Target, the negative regulator GrlR: MHEVKMRDGIYFVKFKSTIQDFGEGTVVVKDGVVNGGDYGFTYRGRVENNLLKLNAKQHDRNVVSVFGDISDYELILEVKPTDTGYDLVGNTEAIPGVVIQVKAKFIGDQLA

Starting nanobody, numbered sequentially along the chain: QVQLQESGGGSVQAGGSLTLSCAASGYTDSIIEMGWFRQAPGKENEGVAAIIISRGSLTYADSVKGRFTISRDNAKDTVYLRMNSLKPEDTAIYYCASVDLPDFDSDMKIYWGQGTQVTVSS

Folding the sequences together gives this model.
């Protein structure tokens, strides 16, 4: 059994779902912990057993989520390494039947 | 290309049960999720239940938890939605959907069935 560990660092992330096209943001990964955000949401999560459990919480009430008027939800994403970072695919219990695809590009080391 | 064929819709009295089925055919090897959406009159389309194929995980809308059960026959590429304790609020057109993703970096493709009417009278 191989466990995927995300490399520590700063990532540019692009989101796509079956119901809405793109969103973009920045996250920092440290020891399997993911923190970051975008224009409207704060992202916090942890990678365990090749899965990223990522919470998204609205910080700007004027920004509607990909999933409509949901202000706090959890994504469960399977993680696969790529040449430039990671691709992730998963779901949220907040909206059954929606698939989320994330492309995470490593963009640099974080300050130690 | 994936084709989806729904069946099992109809009319029942409140408290009754129905089972919907959805058979997938065509190029089914890259299907990563199958599930059900519904659209009630005057309402937006909403997800009802889904099976994540790779993990066998099930998801349900809060409004149907404990009443609806999704299951899959892996040998036949068929999913089922058993609907118990039906309420008039469950009246809708139910659509089967599948998501095809050959590789994590591929474009997602979603396929829809034609829909099947479920009507629950009080």
């Amino acid at each position: 059994m191989h466990e995927v560990k995300m490399r520590d660092g700063i990532y540019f992330v692009k989101f796509k779902s079956t119901i809405q096209d793109f969103g973009e943001g920045t996250v920092v990964v440290k020891d399997g912990v993911v923190n970051g955000g975008d224009y409207g949401f704060t992202y916090r999560g942890r990678v365990e057993n090749n899965l990223l459990k990522l919470n998204a919480k609205q910080h700007d009430r004027n920004v509607v989520s990909v999933f409509g008027d949901i202000s706090d939800y959890e994504l469960i994403l399977e993680v696969k390494p790529t040449d430039t970072g990671y691709d992730l695919v998963g779901n949220t219990e907040a909206i059954p039947g929606v698939v989320i695809q994330v492309k995470a590009k490593f963009i640099g080391d974080q300050l130690a | 290309q994936v084709q989806l064929q729904e069946s099992g819709g109809g009319s029942v009295q409140a408290g009754g049960s129905l089972t919907l089925s959805c058979a997938a055919s065509g190029y089914t090897d890259s299907i990563i999720e199958m599930g059900w959406f519904r659209q009630a009159p005057g309402k937006e389309n909403e997800g009802v239940a889904a099976i994540i194929i790779s993990r066998g995980s099930l998801t349900y809308a809060d409004s149907v938890k404990g009443r609806f059960t999704i299951s899959r026959d892996n040998a036949k590429d068929t999913v089922y939605l058993r609907m118990n304790s039906l309420k008039p609020e469950d009246t809708a057109i139910y659509y089967c959907a599948s998501v095809d993703l050959p590789d994590f970096d591929s474009d997602m493709k979603i396929y829809w069935g034609q829909g099947t009417q479920v009507t629950v009278s009080s």

All structures and binding changes here came from a model's predictions of each variant's interface, not from measurement.

Variant 1 swapped the binder's leucine 101 to phenylalanine, in CDR3. Predicted affinity decreased sharply. Leu101 had rested against target Val89, and a rigid ring may have been too bulky there, though the modelled complex was too uncertain to show it.

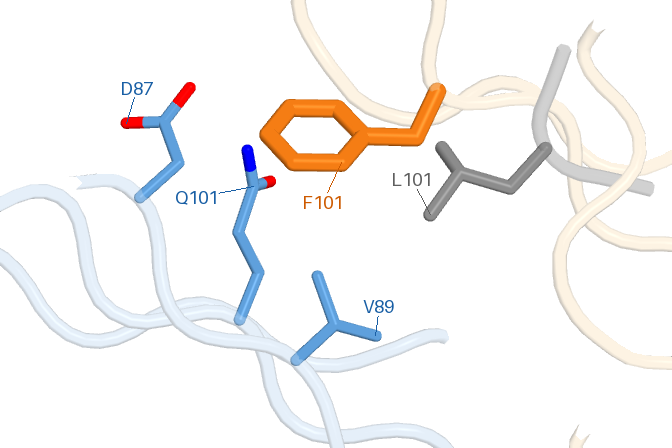
Leucine 101 to phenylalanine, with the old side chain gray, the new one orange, and target Asp87, Val89 and Gln101 blue. Each close-up shows one of several predicted models, with close polar atoms joined by dashes; a bond that most other predictions lack is treated as absent in the text.

Variant 2 changed glutamate 33 to glutamine in CDR1, and predicted affinity increased. Gln33 kept the hydrogen bond to the backbone of target Gly97 and the packing against target Gly97 and Val99, but lost the bond to target Asn91. A neutral amide probably cost less to bury there than a carboxylate. This became the baseline, the design on which further swaps were made.

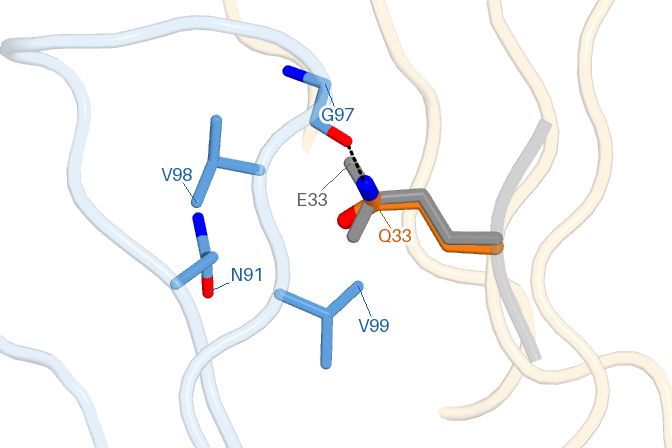
Glutamate 33 to glutamine, beside target Asn91, Gly97 and Val99.

Variant 3 combined valine 99 to phenylalanine, leucine 101 to phenylalanine, serine 106 to glutamate and aspartate 107 to tyrosine, all in CDR3. Predicted affinity was far lower, and the binder could not be placed reliably. The swaps enlarged aliphatic residues facing target Thr18, Val89 and Val99 and removed the acid paired with target Lys16. Phe101 had already been harmful alone and may have been enough.

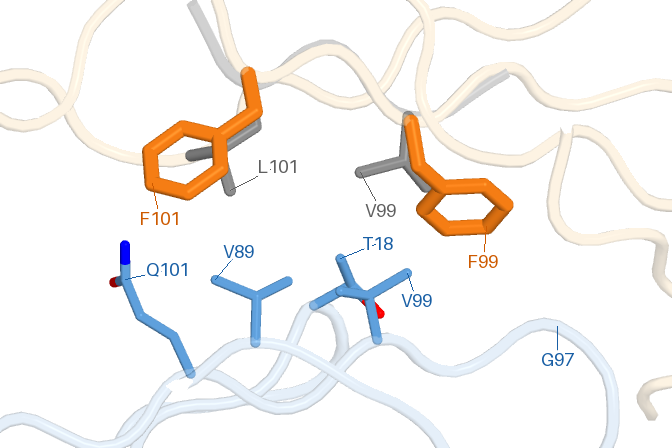
Leucine 101 and valine 99 to phenylalanine, laid onto the earlier pose, with target Thr18, Val89 and Val99.

In variant 4, glutamine 33 went to tyrosine, leucine 101 to isoleucine, aspartate 105 to glutamate and methionine 108 to phenylalanine. A large decrease in predicted affinity followed. Gln33 had bonded to target Gly97, and Met108 had nestled among target Ser17, Thr18, Val99 and Gln101. Rings may have crowded these sites, but with no trustworthy structure, no single swap could be blamed.

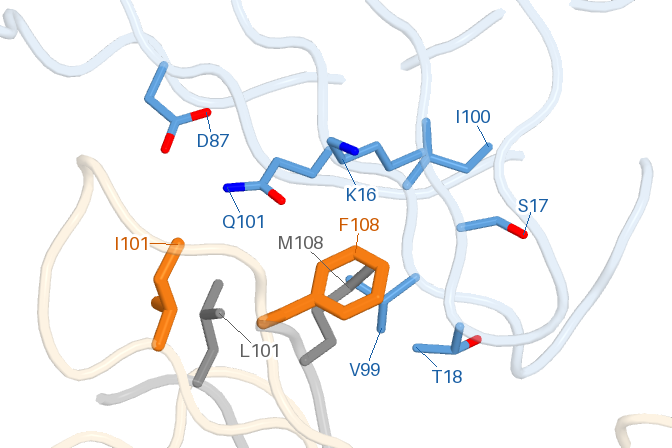
Methionine 108 to phenylalanine and leucine 101 to isoleucine, near target Thr18, Val99 and Gln101.

Variant 5 carried isoleucine 32 to leucine, alanine 50 to proline, serine 54 to asparagine and phenylalanine 104 to valine. Its predicted affinity was much lower and its docking uncertain. The first three positions had only grazed the target, whereas Phe104 in CDR3 had covered target Glu78, Lys80, Asp87 and Val89. Losing that ring was one plausible cause, and proline distorting the strand at the start of CDR2 was another.

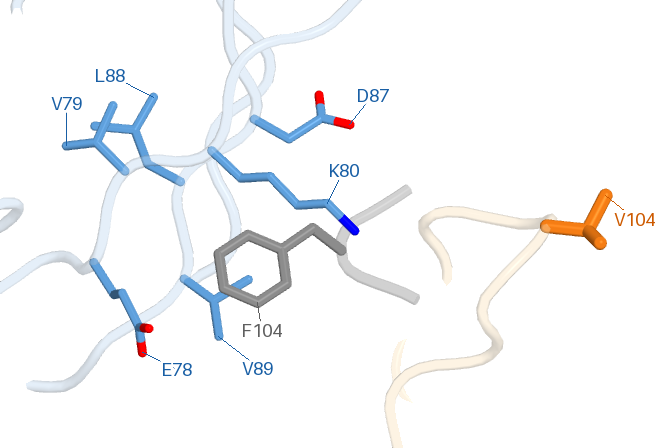
Phenylalanine 104 to valine, laid onto the earlier pose, with target Glu78, Lys80, Asp87 and Val89.

Variant 6 changed only valine 99 to phenylalanine. Predicted affinity decreased greatly. The binder's valine had fitted against target Thr18 and Val99, and no dependable arrangement emerged with the ring, suggesting room for only a compact side chain.

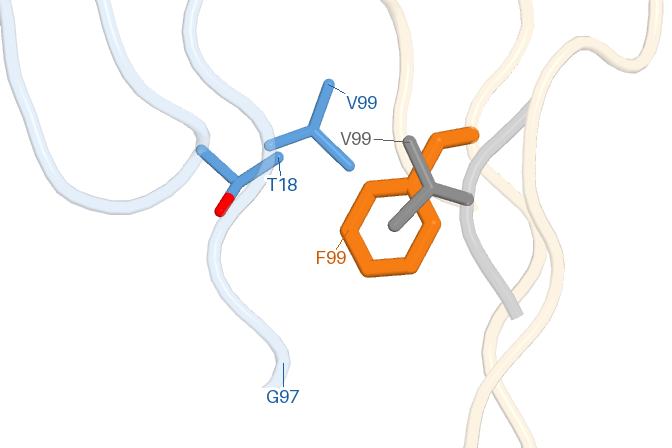
Valine 99 to phenylalanine, facing target Thr18, Gly97 and Val99.

Variant 7 took alanine 50 to arginine, isoleucine 52 to valine and threonine 59 to lysine in CDR2, plus methionine 108 to leucine. Predicted affinity came out far lower. Ala50 had sat near target Gly97, Ile52 against target Asn91, and Thr59 against target Glu93 and Pro96. Long, positive side chains may not have fitted beside this target loop, but the complex was too poorly defined to tell.

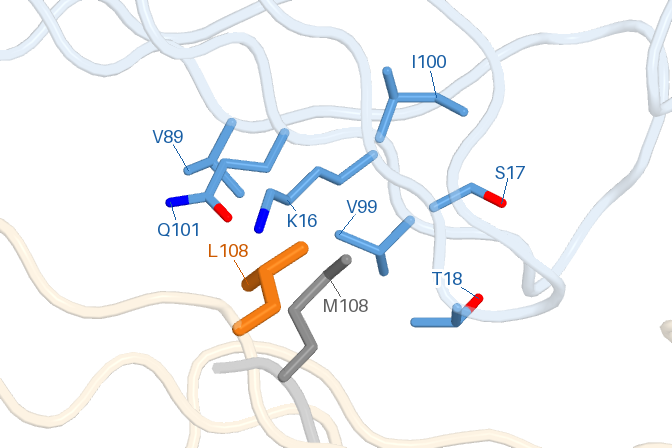
Methionine 108 to leucine, among target Ser17, Thr18, Val99 and Gln101.

Variant 8, phenylalanine 104 to tryptophan, left predicted affinity essentially unchanged. The larger ring kept the old packing and the backbone hydrogen bond to target Gln101, and also reached target Val79. Binder Asp105 no longer lay near the like charge of target Asp87. These apparent gains brought no net benefit, and the baseline kept Phe104.

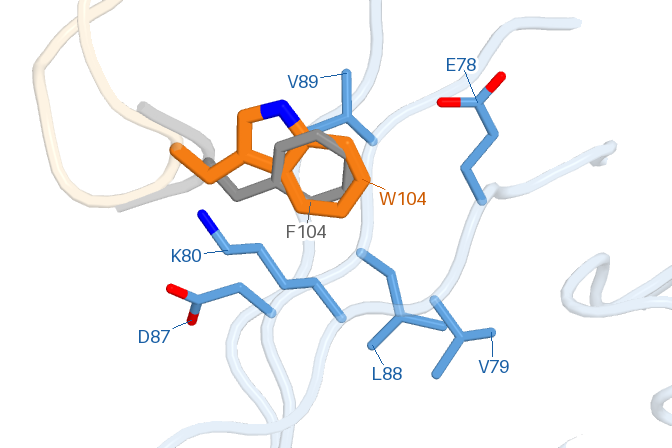
Phenylalanine 104 to tryptophan, with target Glu78, Val79, Lys80, Asp87 and Val89.

Variant 9 brought together glutamine 33 to arginine, isoleucine 52 to methionine, aspartate 103 to serine and phenylalanine 104 to proline. Predicted affinity decreased steeply, with no credible binding mode. Asp103 had made no lasting contact, but proline removed both the aromatic ring and the backbone NH at 104, and arginine put a long, charged group where Gln33 had met target Gly97. Either could have contributed.

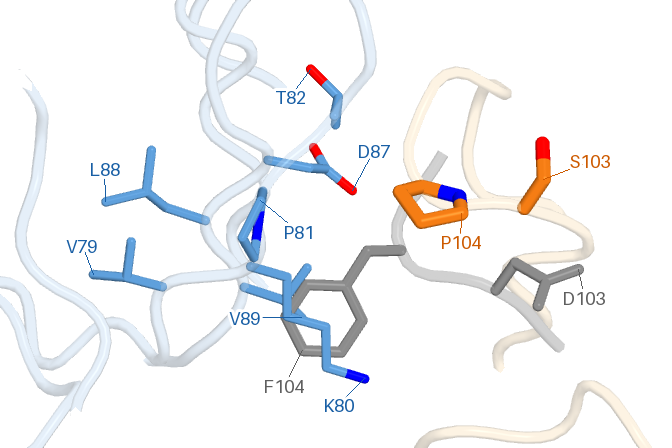
Phenylalanine 104 to proline and aspartate 103 to serine, near target Lys80, Asp87 and Val89.

Variant 10 swapped threonine 59 to tryptophan. Predicted affinity was much lower. Thr59 had leaned on target Glu93 and Pro96, and the indole was probably too large for that spot, although the model could not settle where the binder sat.

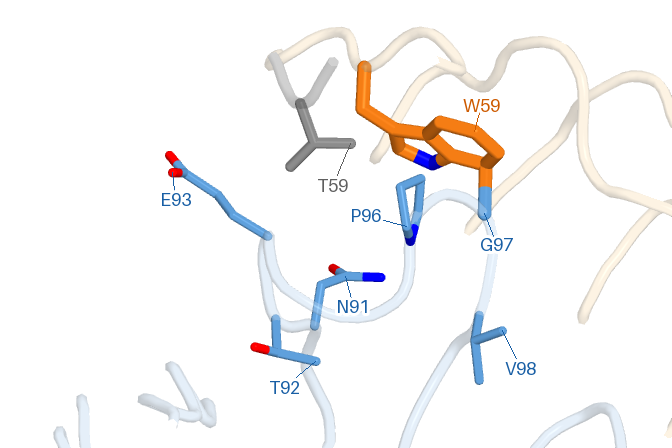
Threonine 59 to tryptophan, beside target Asn91, Glu93 and Pro96.

With threonine 59 to phenylalanine, variant 11 showed a large decrease in predicted affinity. The ring retained target Glu93 and Pro96 and added Asn91 and Thr92, while binder Gln33 gained a hydrogen bond to target Asn91. These richer contacts did not explain the loss.

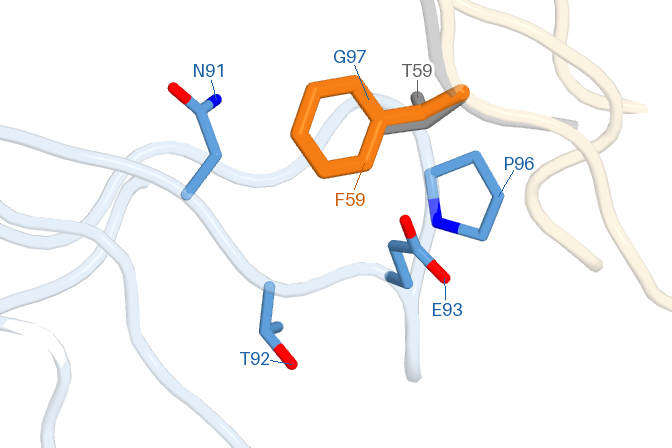
Threonine 59 to phenylalanine, with target Asn91, Thr92, Glu93 and Pro96.

Variant 12 changed arginine 55 to serine in CDR2, and predicted affinity was higher. Arg55 had lain against target Leu51, whereas Ser55 met target Glu78. Binder Ile52 reached target Gly90, and binder Ser57 hydrogen-bonded to target Asn91. In CDR3, Phe104 left target Lys80, Asp105 moved away from target Asp87, and Ser106 lost its backbone bond to target Gln101. Removing the long arginine seemingly let the binder settle differently. Ser55 joined Gln33 in the baseline.

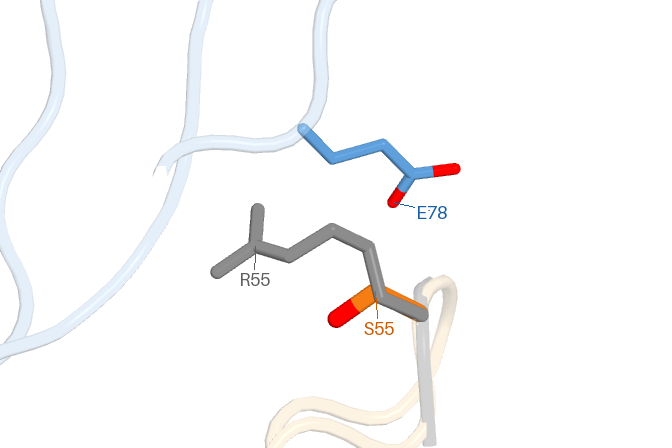
Arginine 55 to serine, with the old binder laid onto the new pose beside target Glu78.

Variant 13 swapped glutamine 33 to tryptophan. Predicted affinity decreased. The ring touched target Gly97 and Val99 but lost the hydrogen bond to the Gly97 backbone. Binder Ser57 also let go of target Asn91, and binder Thr59 of target Pro96, as though the bulk had pushed CDR2 away.

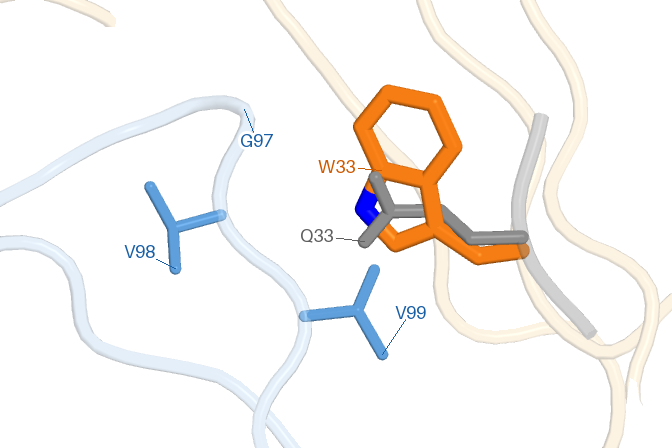
Glutamine 33 to tryptophan, near target Gly97, Val98 and Val99.

Phenylalanine 104 to threonine gave variant 14 a lower predicted affinity. In the shifted baseline, the ring had spanned target Asp87, Leu88, Gln101, Val102 and Lys103. Threonine packed only against Asp87, and its backbone hydrogen bond went to target Lys103 instead of Gln101. Binder Ser55, Ser57 and Leu101 lost contacts too. A small polar residue apparently could not bridge these target strands.

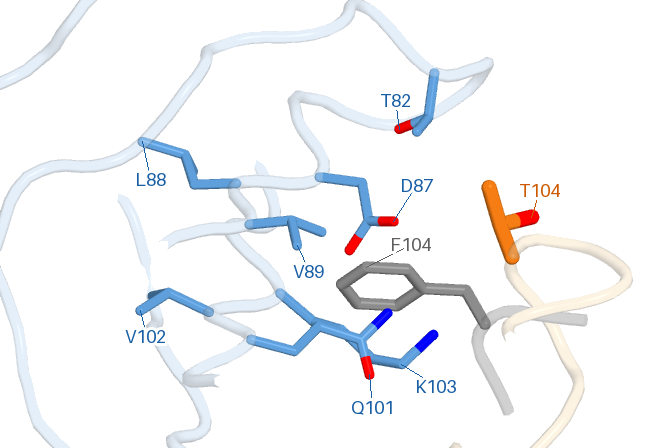
Phenylalanine 104 to threonine, with target Asp87, Leu88, Gln101 and Lys103.

Variant 15 took threonine 59 to valine, which increased predicted affinity. Val59 held on to target Asn91, Glu93 and Pro96 and added Thr92. Exchanging a hydroxyl for a methyl preserved the branched shape and probably suited the proline ring and nearby carbon atoms better. Val59 was carried forward.

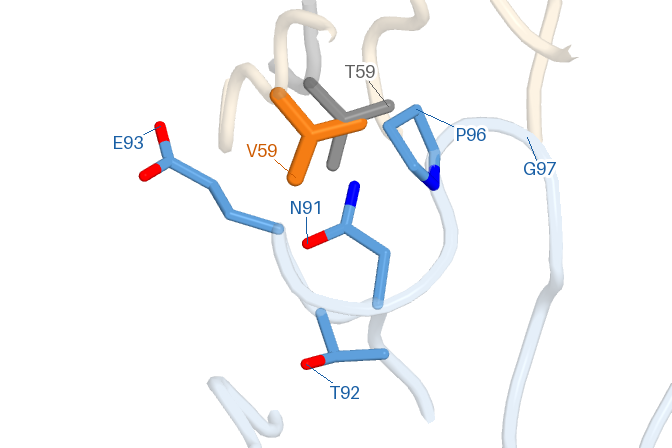
Threonine 59 to valine, beside target Asn91, Thr92, Glu93 and Pro96.

Variant 16 changed serine 57 to glutamate in CDR2. Predicted affinity was far lower. The hydrogen bond to target Asn91 vanished, and Glu57 merely brushed target Ile76. Binder Gln33 lost its bond to target Gly97, and binder Ile52 and Ser55 parted from target Gly90 and Glu78. Although CDR3 regained target Lys80 and Val89, the longer, charged residue seemed to have unseated CDR2.

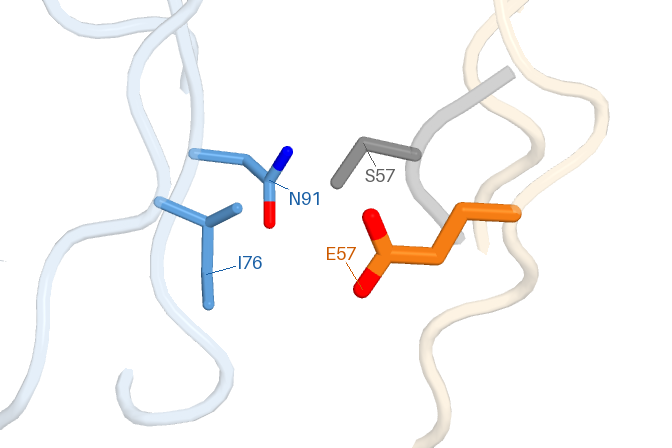
Serine 57 to glutamate, near target Ile76 and Asn91.

Variant 17 combined serine 30 to glycine, alanine 50 to asparagine, isoleucine 52 to methionine and serine 57 to glutamate. Predicted affinity increased. Position 30 still had no stable contact, but Asn50 hydrogen-bonded to the backbone of target Gly97, which alanine had scarcely reached. Met52 added target Val89 to Gly90 and Asn91, and Glu57 gave up serine's bond to lie along target Leu51 and Ile76. Since Glu57 had been damaging alone, its new neighbours presumably accommodated or outweighed it. No swap could be credited individually, and all four entered the baseline.

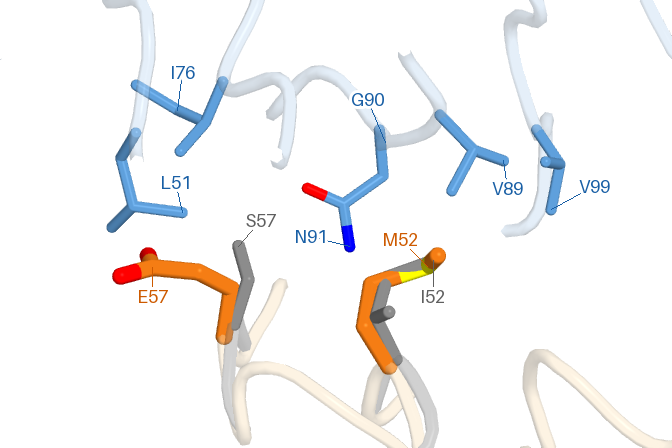
Isoleucine 52 to methionine and serine 57 to glutamate, with target Leu51, Ile76, Val89, Gly90 and Asn91.

Variant 18 swapped methionine 52 to tyrosine, valine 59 to threonine, methionine 108 to phenylalanine and isoleucine 110 to phenylalanine. Predicted affinity decreased sharply, and the binder's placement became unreliable. Met52 had followed the target strand from Val89 to Asn91, while binder Met108 and Ile110 had flanked target Thr18. Rings may have overfilled these sites, and Thr59 reversed an earlier gain, but the effects could not be separated.

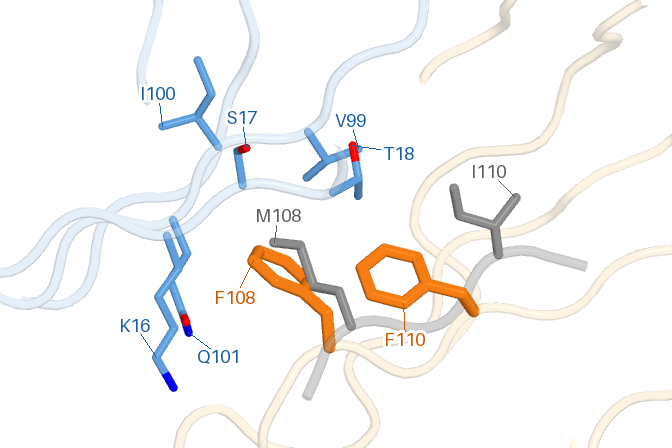
Methionine 108 and isoleucine 110 to phenylalanine, near target Ser17, Thr18, Val99 and Gln101.

Variant 17 was the best overall, with a confidently modelled interface and far higher predicted affinity than the start. It carried Gly30, Gln33, Asn50, Met52, Ser55, Glu57 and Val59.

Final sequence: QVQLQESGGGSVQAGGSLTLSCAASGYTDGIIQMGWFRQAPGKENEGVANIMISSGELVYADSVKGRFTISRDNAKDTVYLRMNSLKPEDTAIYYCASVDLPDFDSDMKIYWGQGTQVTVSS

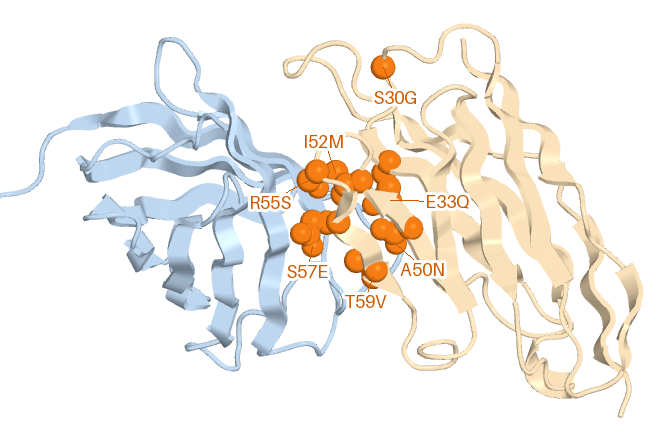
The final complex, with GrlR pale blue, the nanobody pale orange and side chains that differ from the start as orange spheres.

Against GrlR, the predictions favored neutral amides at binder positions 33 and, less certainly, 50, both bonding to the backbone of target Gly97. In CDR2 they favored a small residue at 55 beside target Glu78 and a compact nonpolar one at 59 against target Asn91 to Pro96. Flexible Met52 and Glu57 were supported only as part of a combination. In CDR3, they favored keeping an aromatic ring at 104 across the target's Asp87 and Gln101 strands, and nonaromatic hydrophobic residues at 99, 101, 108 and 110 around target Thr18, Val99 and Gln101, though 108 and 110 were never changed alone. Salt bridges from binder Lys65 to target Glu93 and binder Asp105 to target Lys103 also appeared in the final model. The things to avoid, by these predictions, were aromatic rings at 33, 59, 99 and 101, a small residue at 104, and glutamate at 57 on its own.